Scientist: The target is a tyrosine-protein phosphatase from Paracoccaceae.

Target sequence: MRKFRDMISHRADTPRARLASVLYTELVDHGLLRHLWTNEKEIDNGVIRSNHPTRRRLEKFKKSGGAAVLSLRGAMQMAQNVLEIETCEKLGLEVISFPMASSALPSKKIVLDLVEVLERAPRPLMIHCKSGADRTGFVAGIYLMHFKGTSPKDAARQLTWRHAHNKFSKKAVLSEFFALYQPAHEAGIGFLDWVRDSYDPGADAR

Starting nanobody sequence: QVQLQESGGGLVQAGGSLRLSCAASGSTGRIQAGGWYRQAPGKQREFVAISTDEEIDYAGSVKGRFTISRDNAKNTVYLQMNSLEPEDTAVYYCNVEIRYVLYWGQGTQVTVSA

Co-folded model of the target and the binder:
């Protein structure tokens, strides 16, 4: 599987590679092998999370009616990734750039701004970052808690979506966010009210 | 509803200077970030400069010669281009980020003659 994809991306300038590229696109585009090959997940109607989208995934997203991309990379990192910016511009995808740190709890302001961005973002919406694990999972979890009423325990599963083999490491900080909300959720307090009234991440919040 | 007006391009001799402007209208928000890209004929579009609230950065090929700035009172992003070389010839595109959304200019031609 990975070798076939590597072959078509590396050698698309020959007739044989061009045919392989066409066959790969038809199989993936028609969904015959989509669920076996995708590194995307729909978390709600018209909202998907993704790791690093390729040009072809962005093209496919637009062709399916996609409207906007939420990049969790900062404007500087987004601007320096010219391929993504050029592709989104050519496709007419709205680009929302919302920087998220992965090494610290977000500030109250960052969480409230994120919710506002998620409320305003056109659907269908793709949420991604460069690595696609920590920050994208964190934002997906917040989405589910706010828009779908998902419990913090269940929402935190978005941090383990791709079951990275070194899960022992740094996700502990972001998963702590969900644990902080759990008692308030059990008491029937809504996510946004909890953020406004009770969430206090301390001096190291970003 | 956000509209970008680019200006300041044109023809200049090598060693000369130009100042590009990218003015945003139709928004109640300030420019959070502004950037410039360029595309020479037959080449891929490349990063030139970006200014955010925290940082400013440049492509290595223009560092020391180009300066990006923002005027939030005018909702305008500028690119001052000094010591221009024929290799700087390209269509220059601005983008701006307002309320976390990126908007694009239509591009302006810069031509540097030997």
């Amino acid at each position: 599987m990975r070798k076939f994809r590597d072959m078509i991306s590396h050698r698309a300038d020959t007739p044989r590679a061009r045919l392989a590229s066409v066959l790969y696109t038809e199989l993936v585009d028609h969904g015959l092998l989509r669920h076996l090959w995708t590194n995307e997940k729909e978390i709600d109607n018209g909202v998907i999370r993704s790791n690093h989208p390729t040009r072809r995934r962005l093209e496919k997203f637009k062709k399916s009616g996609g409207a906007a991309v939420l990049s969790l990379r900062g404007a500087m990192q987004m601007a320096q990734n010219v391929l993504e910016i050029e592709t989104c511009e050519k496709l007419g995808l709205e680009v929302i750039s919302f920087p998220m740190a992965s090494s610290a709890l977000p500030s109250k302001k960052i969480v409230l701004d994120l919710v506002e961005v998620l409320e305003r973002a056109p659907r269908p919406l793709m949420i991604h970052c460069k690595s696609g694990a920590d920050r994208t999972g964190f934002v997906a979890g917040i989405y589910l808690m706010h828009f779908k009423g998902t419990s913090p325990k269940d929402a935190a599963r978005q941090l383990t979506w791709r079951h990275a083999h070194n899960k022992f490491s740094k996700k502990a900080v972001l998963s702590e966010f969900f644990a902080l909300y759990q008692p308030a959720h059990e008491a029937g307090i809504g996510f946004l009210d909890w953020v406004r009234d009770s969430y206090d991440p301390g001096a190291d919040a970003r | 509803q956000v509209q970008l007006q680019e200006s300041g391009g044109g023809l200049v001799q090598a060693g000369g200077s130009l100042r590009l402007s990218c003015a945003a209208s139709g928004s109640t928000g300030r420019i959070q970030a502004g950037g410039w890209y360029r595309q020479a004929p037959g080449k891929q579009r490349e990063f030139v400069a970006i200014s955010t609230d925290e940082e400013i950065d440049y492509a290595g090929s223009v560092k020391g010669r180009f300066t990006i700035s923002r005027d939030n009172a005018k909702n305008t992003v500028y690119l001052q281009m000094n010591s221009l070389e024929p290799e700087d010839t390209a269509v220059y595109y601005c983008n701006v980020e307002i309320r976390y959304v990126l908007y694009w200019g239509q591009g302006t031609q810069v031509t540097v003659s030997a």

Colleague: All structures and binding effects discussed here are computed predictions, not measurements.

Scientist: The first trial is Glu55Gln + Asp57Met, in the binder's CDR2. What happens?

Colleague: Predicted affinity rises, and this becomes the parent, the design that further changes build on. Gln55 rests against target Met76 as the glutamate did. Met57 also keeps its contact with Met76, but trades a hydrogen bond to target Gln80 for packing. Each change removes a negative charge, and this trial alone cannot say which helps.

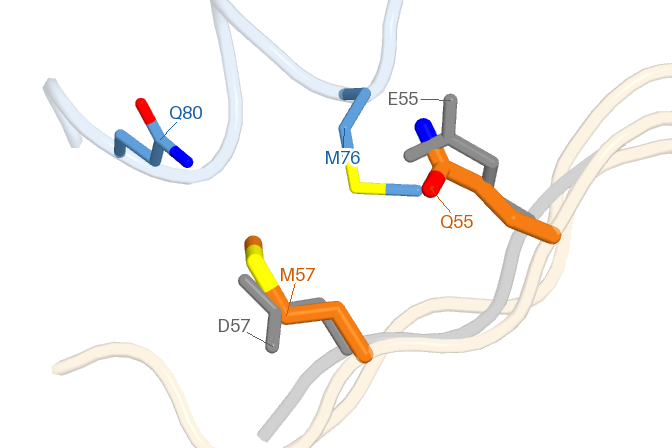
Asp57Met and Glu55Gln beside target Met76 and Gln80, with old side chains gray, new ones orange and target residues blue. These views use one predicted model apiece and draw its polar contacts as dashes; the discussion ignores those that don't recur across predictions.

Scientist: What about Glu97Asp + Tyr100Leu + Leu102Arg, in CDR3?

Colleague: It ranks far worse, with no reliable placement on the target. In the parent, binder Tyr100 and Leu102 make backbone hydrogen bonds to Ser97 and Val95 of a target strand, and the tyrosine lies against target Phe98 and Val117. Losing the ring and putting a charge beside Val95 may undermine that pairing.

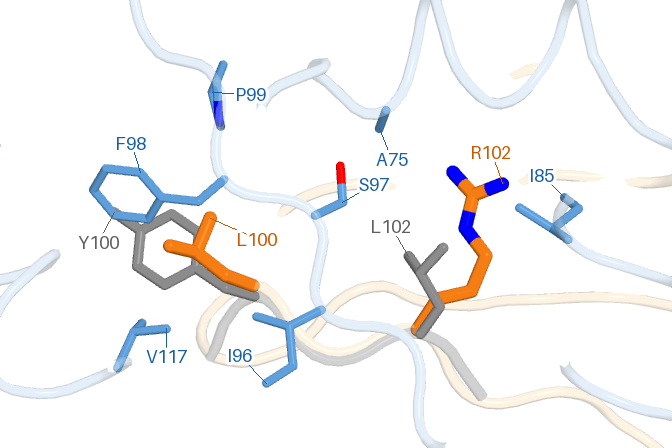
Tyr100Leu and Leu102Arg laid onto the parent's pose, near target Ser97, Phe98 and Val117.

Scientist: And Gln55Pro + Tyr100Glu + Leu102His?

Colleague: Predicted affinity falls steeply, and no trustworthy complex emerges. Judging from the parent, glutamate would bring a negative charge near target Asp113, the tyrosine's hydrogen-bond partner, while histidine would offer target Val95 a more polar neighbor. Proline could also distort CDR2.

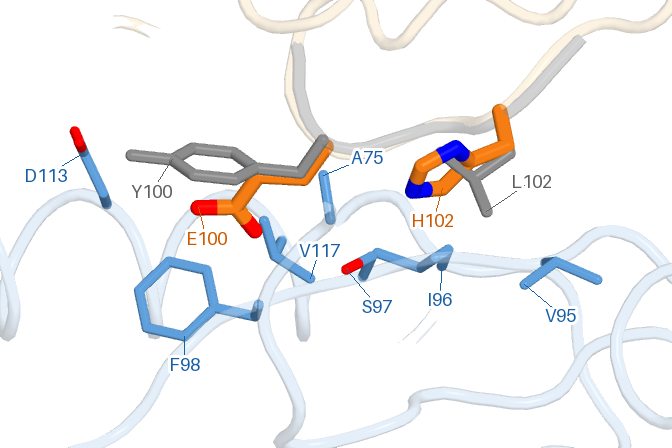
Tyr100Glu and Leu102His overlaid on the parent's pose, with target Val95, Phe98 and Asp113.

Scientist: How does Ile50Val + Tyr100Phe fare?

Colleague: It is predicted to bind worse. In CDR2, Ile50 sits against Ala75, Met76 and Ala79 of a target helix, whereas the shorter valine only grazes Ala75 and Met78. Phe100 keeps the backbone pairing and much of the ring packing, but has no hydroxyl to bond with target Asp113. Either loss could contribute.

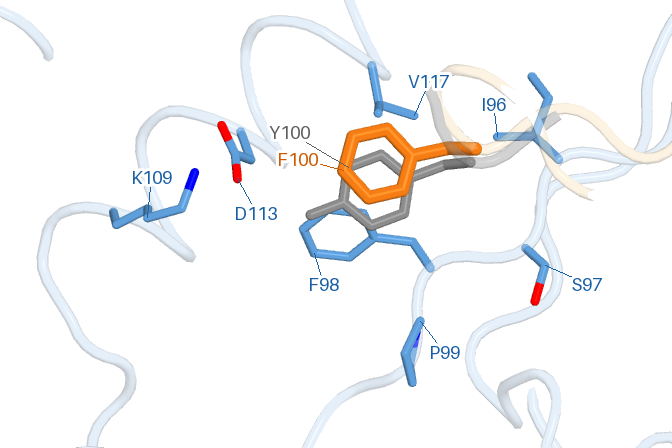
Tyr100Phe among target Phe98, Asp113 and Val117.

Scientist: What does Ile50Leu do alone?

Colleague: Predicted affinity falls. Leucine still meets target Ala75 and Met76 but loses Ala79, and binder Met57 comes away from target Gln80. Since leucine and isoleucine are the same size, the position of the branch probably matters against this helix.

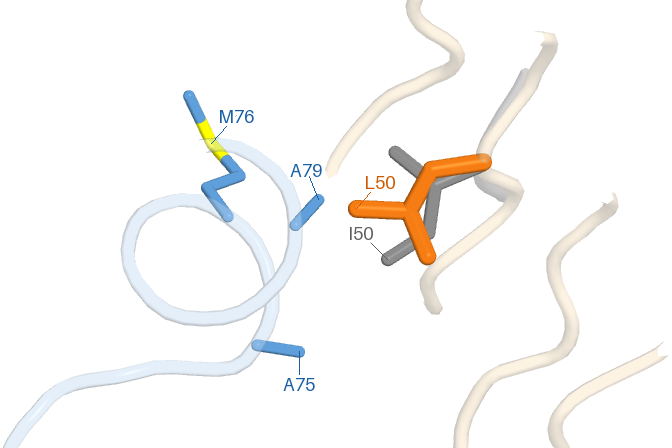
Ile50Leu beside target Ala75, Met76 and Ala79.

Scientist: Next is Met57Asp, restoring the starting residue.

Colleague: That ranks better and becomes the parent. Aspartate stays against target Met76 and regains the hydrogen bond to Gln80, which seems to suit that amide better than methionine's packing. Only Glu55Gln now separates the parent from the start, so it appears to account for the first trial's gain.

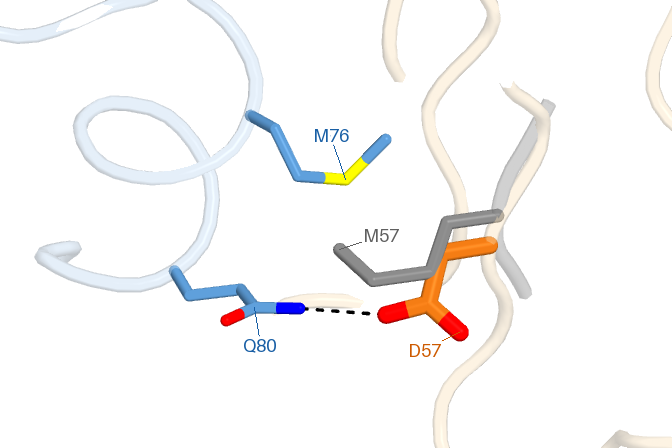
Met57Asp with target Met76 and Gln80.

Scientist: What comes of Ile50Glu + Ile56Val + Val101Thr?

Colleague: The design is predicted to bind far worse. Glu50 replaces isoleucine's nonpolar packing with a hydrogen bond to the backbone of target Ala79, and Val56 loses a faint touch on Met76. In CDR3, Thr101 stays on target Glu94 and adds a hydrogen bond to Arg120. The binder shifts, and its Asp57 also leaves Met76. The new polar contacts apparently cannot repay the lost packing on the helix.

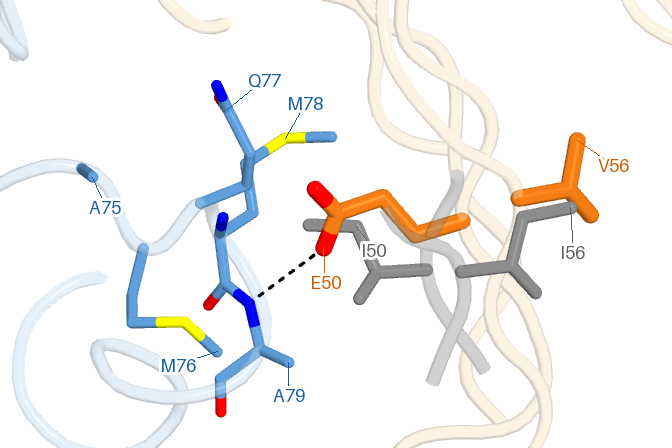
Ile50Glu and Ile56Val near target Ala75, Met76 and Ala79.

Scientist: And Gln55Glu + Glu97Ser + Val101Ile?

Colleague: Predicted affinity rises, and all three changes pass into the parent. Binder position 55 still touches target Met76. Binder Glu97 only brushed the target, and serine makes no lasting contact. Ile101 lies against target Glu94 as valine did, while binder Ile50 loses target Ala75. These contacts don't explain the gain, though a fuller fit at 101 or removal of the charge at 97 might contribute.

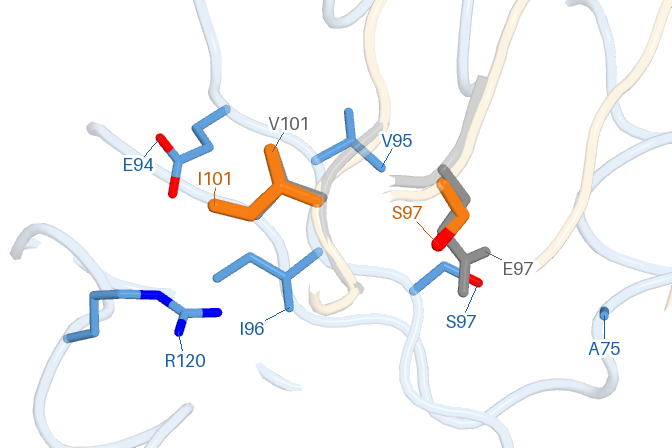
Val101Ile and Glu97Ser with target Ala75, Glu94 and Ser97.

Scientist: How about Asp57Met + Ile101Gln + Leu102Val?

Colleague: It ranks far worse. Met57 gives up the hydrogen bond to target Gln80, an exchange already disfavored on its own. Gln101 adds a hydrogen bond to target Glu94, while Val102 keeps its backbone pairing but no longer reaches target Ser97. Framework Arg45 also loses its salt bridge to target Glu86. No single change can be assigned the whole drop.

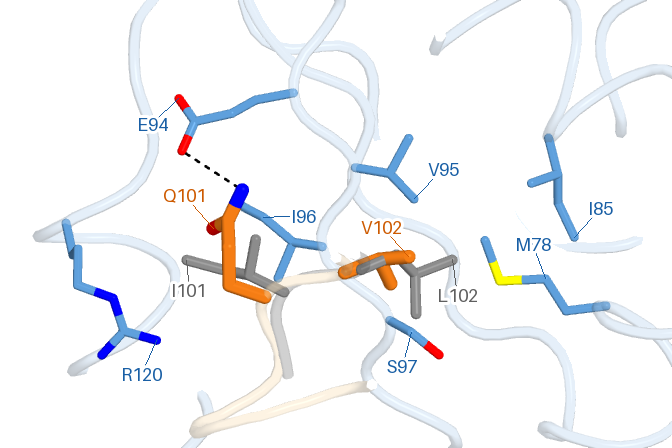
Leu102Val and Ile101Gln along target Glu94, Val95 and Ser97.

Scientist: What follows from Ser97Asp + Ile101Leu?

Colleague: Predicted affinity falls sharply. Binder Asp97 only skims target Ser97, and Leu101 exchanges firm contact with target Glu94 for glancing ones along the strand. Beta-branched residues such as isoleucine favor an extended backbone, so leucine may suit this stretch less well. The restored negative charge at 97 could also cost something.

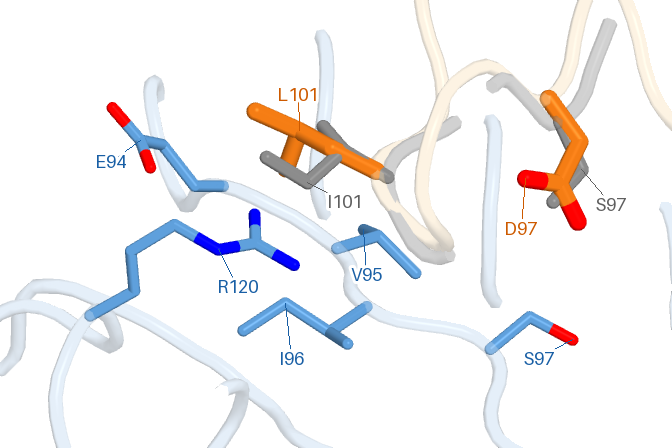
Ile101Leu and Ser97Asp beside target Glu94, Ile96 and Ser97.

Scientist: And Ile101Tyr by itself?

Colleague: It is predicted to bind worse. Tyrosine settles on target Ile96 instead of Glu94, and the binder moves. Its Phe47 and Asp57 pick up target Gln77, but framework Tyr37 loses target Ala79 and Ile85, including the hydrogen bond to Ala79's backbone. The ring may be too bulky for the parent's arrangement.

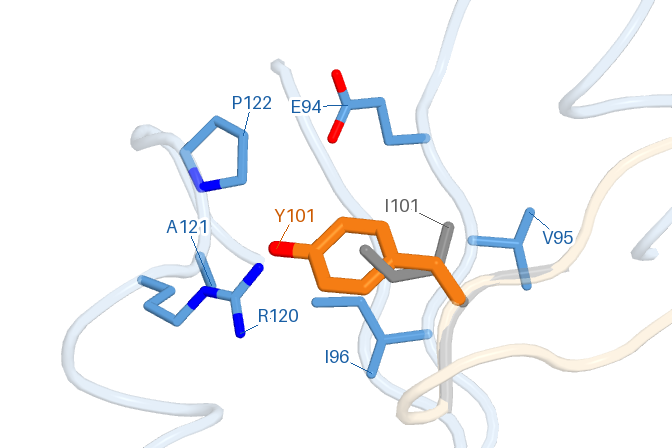
Ile101Tyr with target Glu94, Ile96 and Arg120.

Scientist: What does Ile50Ser + Ser97Arg + Tyr100Trp give?

Colleague: A design that ranks far worse. Ser50 keeps target Met76 but loses Ala79, while Arg97 gains a hydrogen bond to target Ser97 and contact with Pro99. Trp100 preserves the backbone pairing but not the hydrogen bond to target Asp113. The binder shifts, again taking its Tyr37 off Ala79 and Ile85, so the added contacts seem to be outweighed.

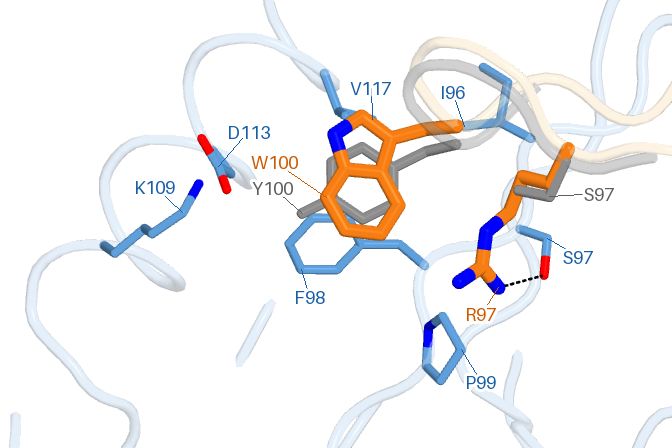
Tyr100Trp and Ser97Arg near target Ser97, Pro99 and Asp113.

Scientist: Next is Gln32Glu + Ser97Gln + Leu102Met.

Colleague: Here predicted affinity falls. Position 32, in CDR1, has no stable target contact either way. Gln97 gains a hydrogen bond to target Ser97, and Met102 adds target Met78 to leucine's contacts. However, binder Tyr37 loses its hydrogen bond to target Ala79 and its contact with Ile85, and binder Phe47 leaves target Gln80. Gains at CDR3 may come at the framework's expense.

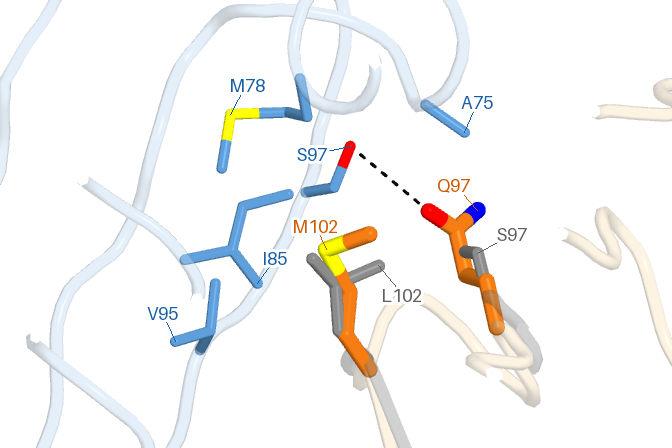
Leu102Met and Ser97Gln with target Met78, Val95 and Ser97.

Scientist: How does Asp57Thr + Ser97Pro + Tyr100Arg do?

Colleague: It is predicted to bind much worse, and its position is too uncertain to read contacts. Arginine replaces the ring that lay on target Phe98 and Val117, proline constrains CDR3, and threonine replaces the partner of target Gln80. Any of these could matter.

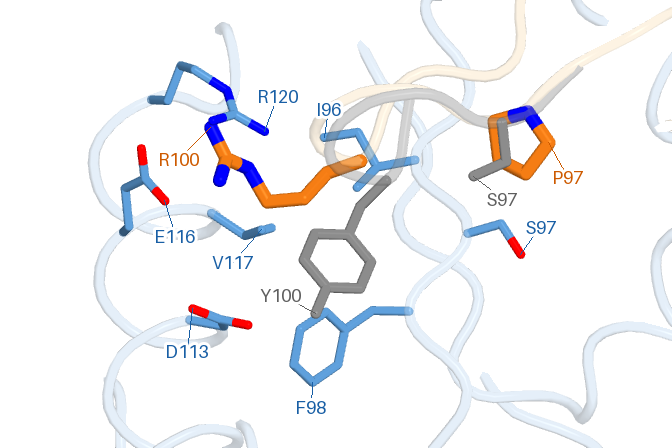
Tyr100Arg and Ser97Pro laid onto the parent's pose, near target Phe98, Asp113 and Val117.

Scientist: And Tyr100Pro + Leu102Lys?

Colleague: That ranks far worse, without a dependable pose. Proline lacks both the aromatic ring and a backbone amide hydrogen, making it an unlikely partner for the target strand at Ser97. Lysine would put a charge where leucine met target Val95.

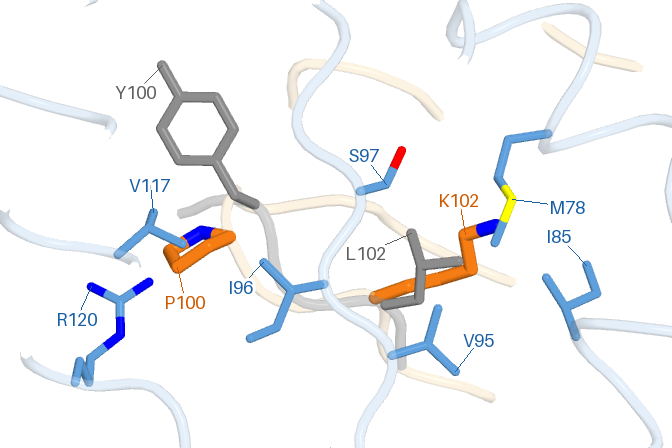
Tyr100Pro and Leu102Lys overlaid on the parent's pose, with target Val95, Ser97 and Val117.

Scientist: What about Tyr100Phe + Leu102Tyr?

Colleague: Predicted affinity falls a long way. The backbone pairing survives, and Tyr102 additionally reaches target Met78, but Phe100 loses the hydrogen bond to target Asp113. Binder Tyr37 also parts from target Ile85, and binder Arg45 loses its salt bridge to Glu86. The larger residue at 102 may crowd the framework, though its effect isn't isolated.

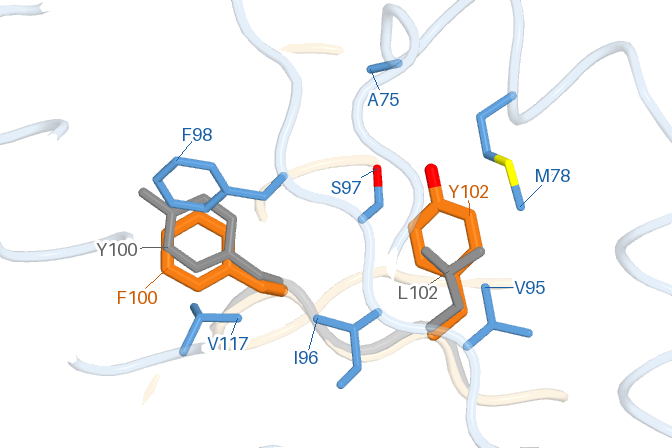
Tyr100Phe and Leu102Tyr beside target Met78, Val95 and Phe98.

Scientist: What happens with Ile50Val + Arg99Lys + Leu102Val?

Colleague: Predicted affinity is about unchanged, so the parent stays. This time Val50 holds target Met76 and Ala79. In CDR3, Lys99 loses arginine's salt bridge to target Glu116 and its backbone hydrogen bond to Arg120, but also escapes Arg120's like charge. Val102 keeps target Val95 and loses Ser97, while binder Thr52 gains target Ala75. The effects may be small or may cancel.

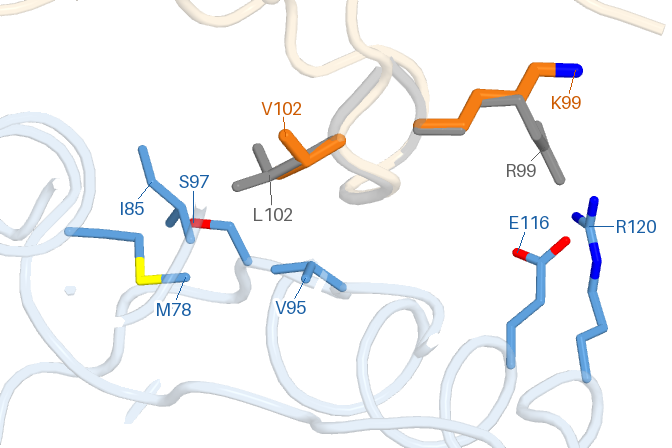
Leu102Val and Arg99Lys with target Val95, Glu116 and Arg120.

Scientist: Which design is best overall?

Colleague: The one from the eighth trial, which is predicted to bind far better than the start. With positions 55 and 57 back at their original residues, its net change is Glu97Ser + Val101Ile.

Final sequence: QVQLQESGGGLVQAGGSLRLSCAASGSTGRIQAGGWYRQAPGKQREFVAISTDEEIDYAGSVKGRFTISRDNAKNTVYLQMNSLEPEDTAVYYCNVSIRYILYWGQGTQVTVSA

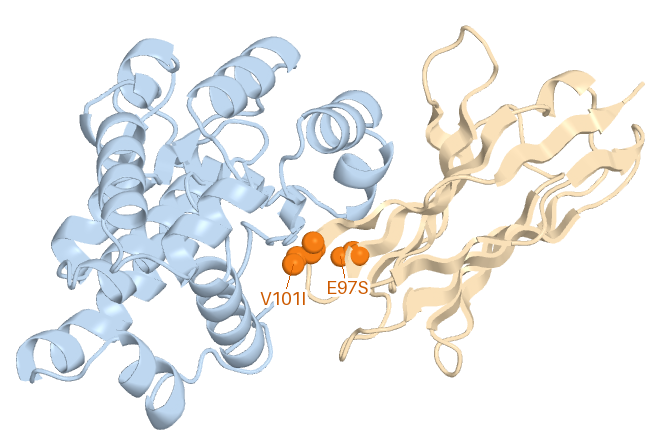
The final complex, with the target pale blue, the binder pale orange and the Glu97Ser and Val101Ile side chains as orange spheres.

Scientist: So what does this target want from a binder?

Colleague: The predictions favor a CDR3 that pairs with the target strand at Val95 and Ser97. Binder position 100 does best as tyrosine, with its ring on target Phe98 and Val117 and its hydroxyl at Asp113, although every replacement comes with other changes. They also favor a nonpolar, beta-branched isoleucine at 101, a medium aliphatic residue such as leucine at 102 and, less certainly, a small neutral serine at 97.

Against the target's helical surface, they favor binder Ile50 on Met76 and Ala79, with valine tolerated in one combination, and binder Asp57 hydrogen-bonded to Gln80. Position 55 accommodates glutamate or glutamine. Framework Tyr37, Arg45, Phe47 and Trp104, never varied here, cover the target from Ala79 to Glu89.

Designs rank worse with charge or proline at binder position 100, charged or aromatic residues at 102, leucine or polar residues at 50, or tyrosine at 101. Extra contacts are also a poor predicted trade when they come with Tyr37 pulling away from the helix.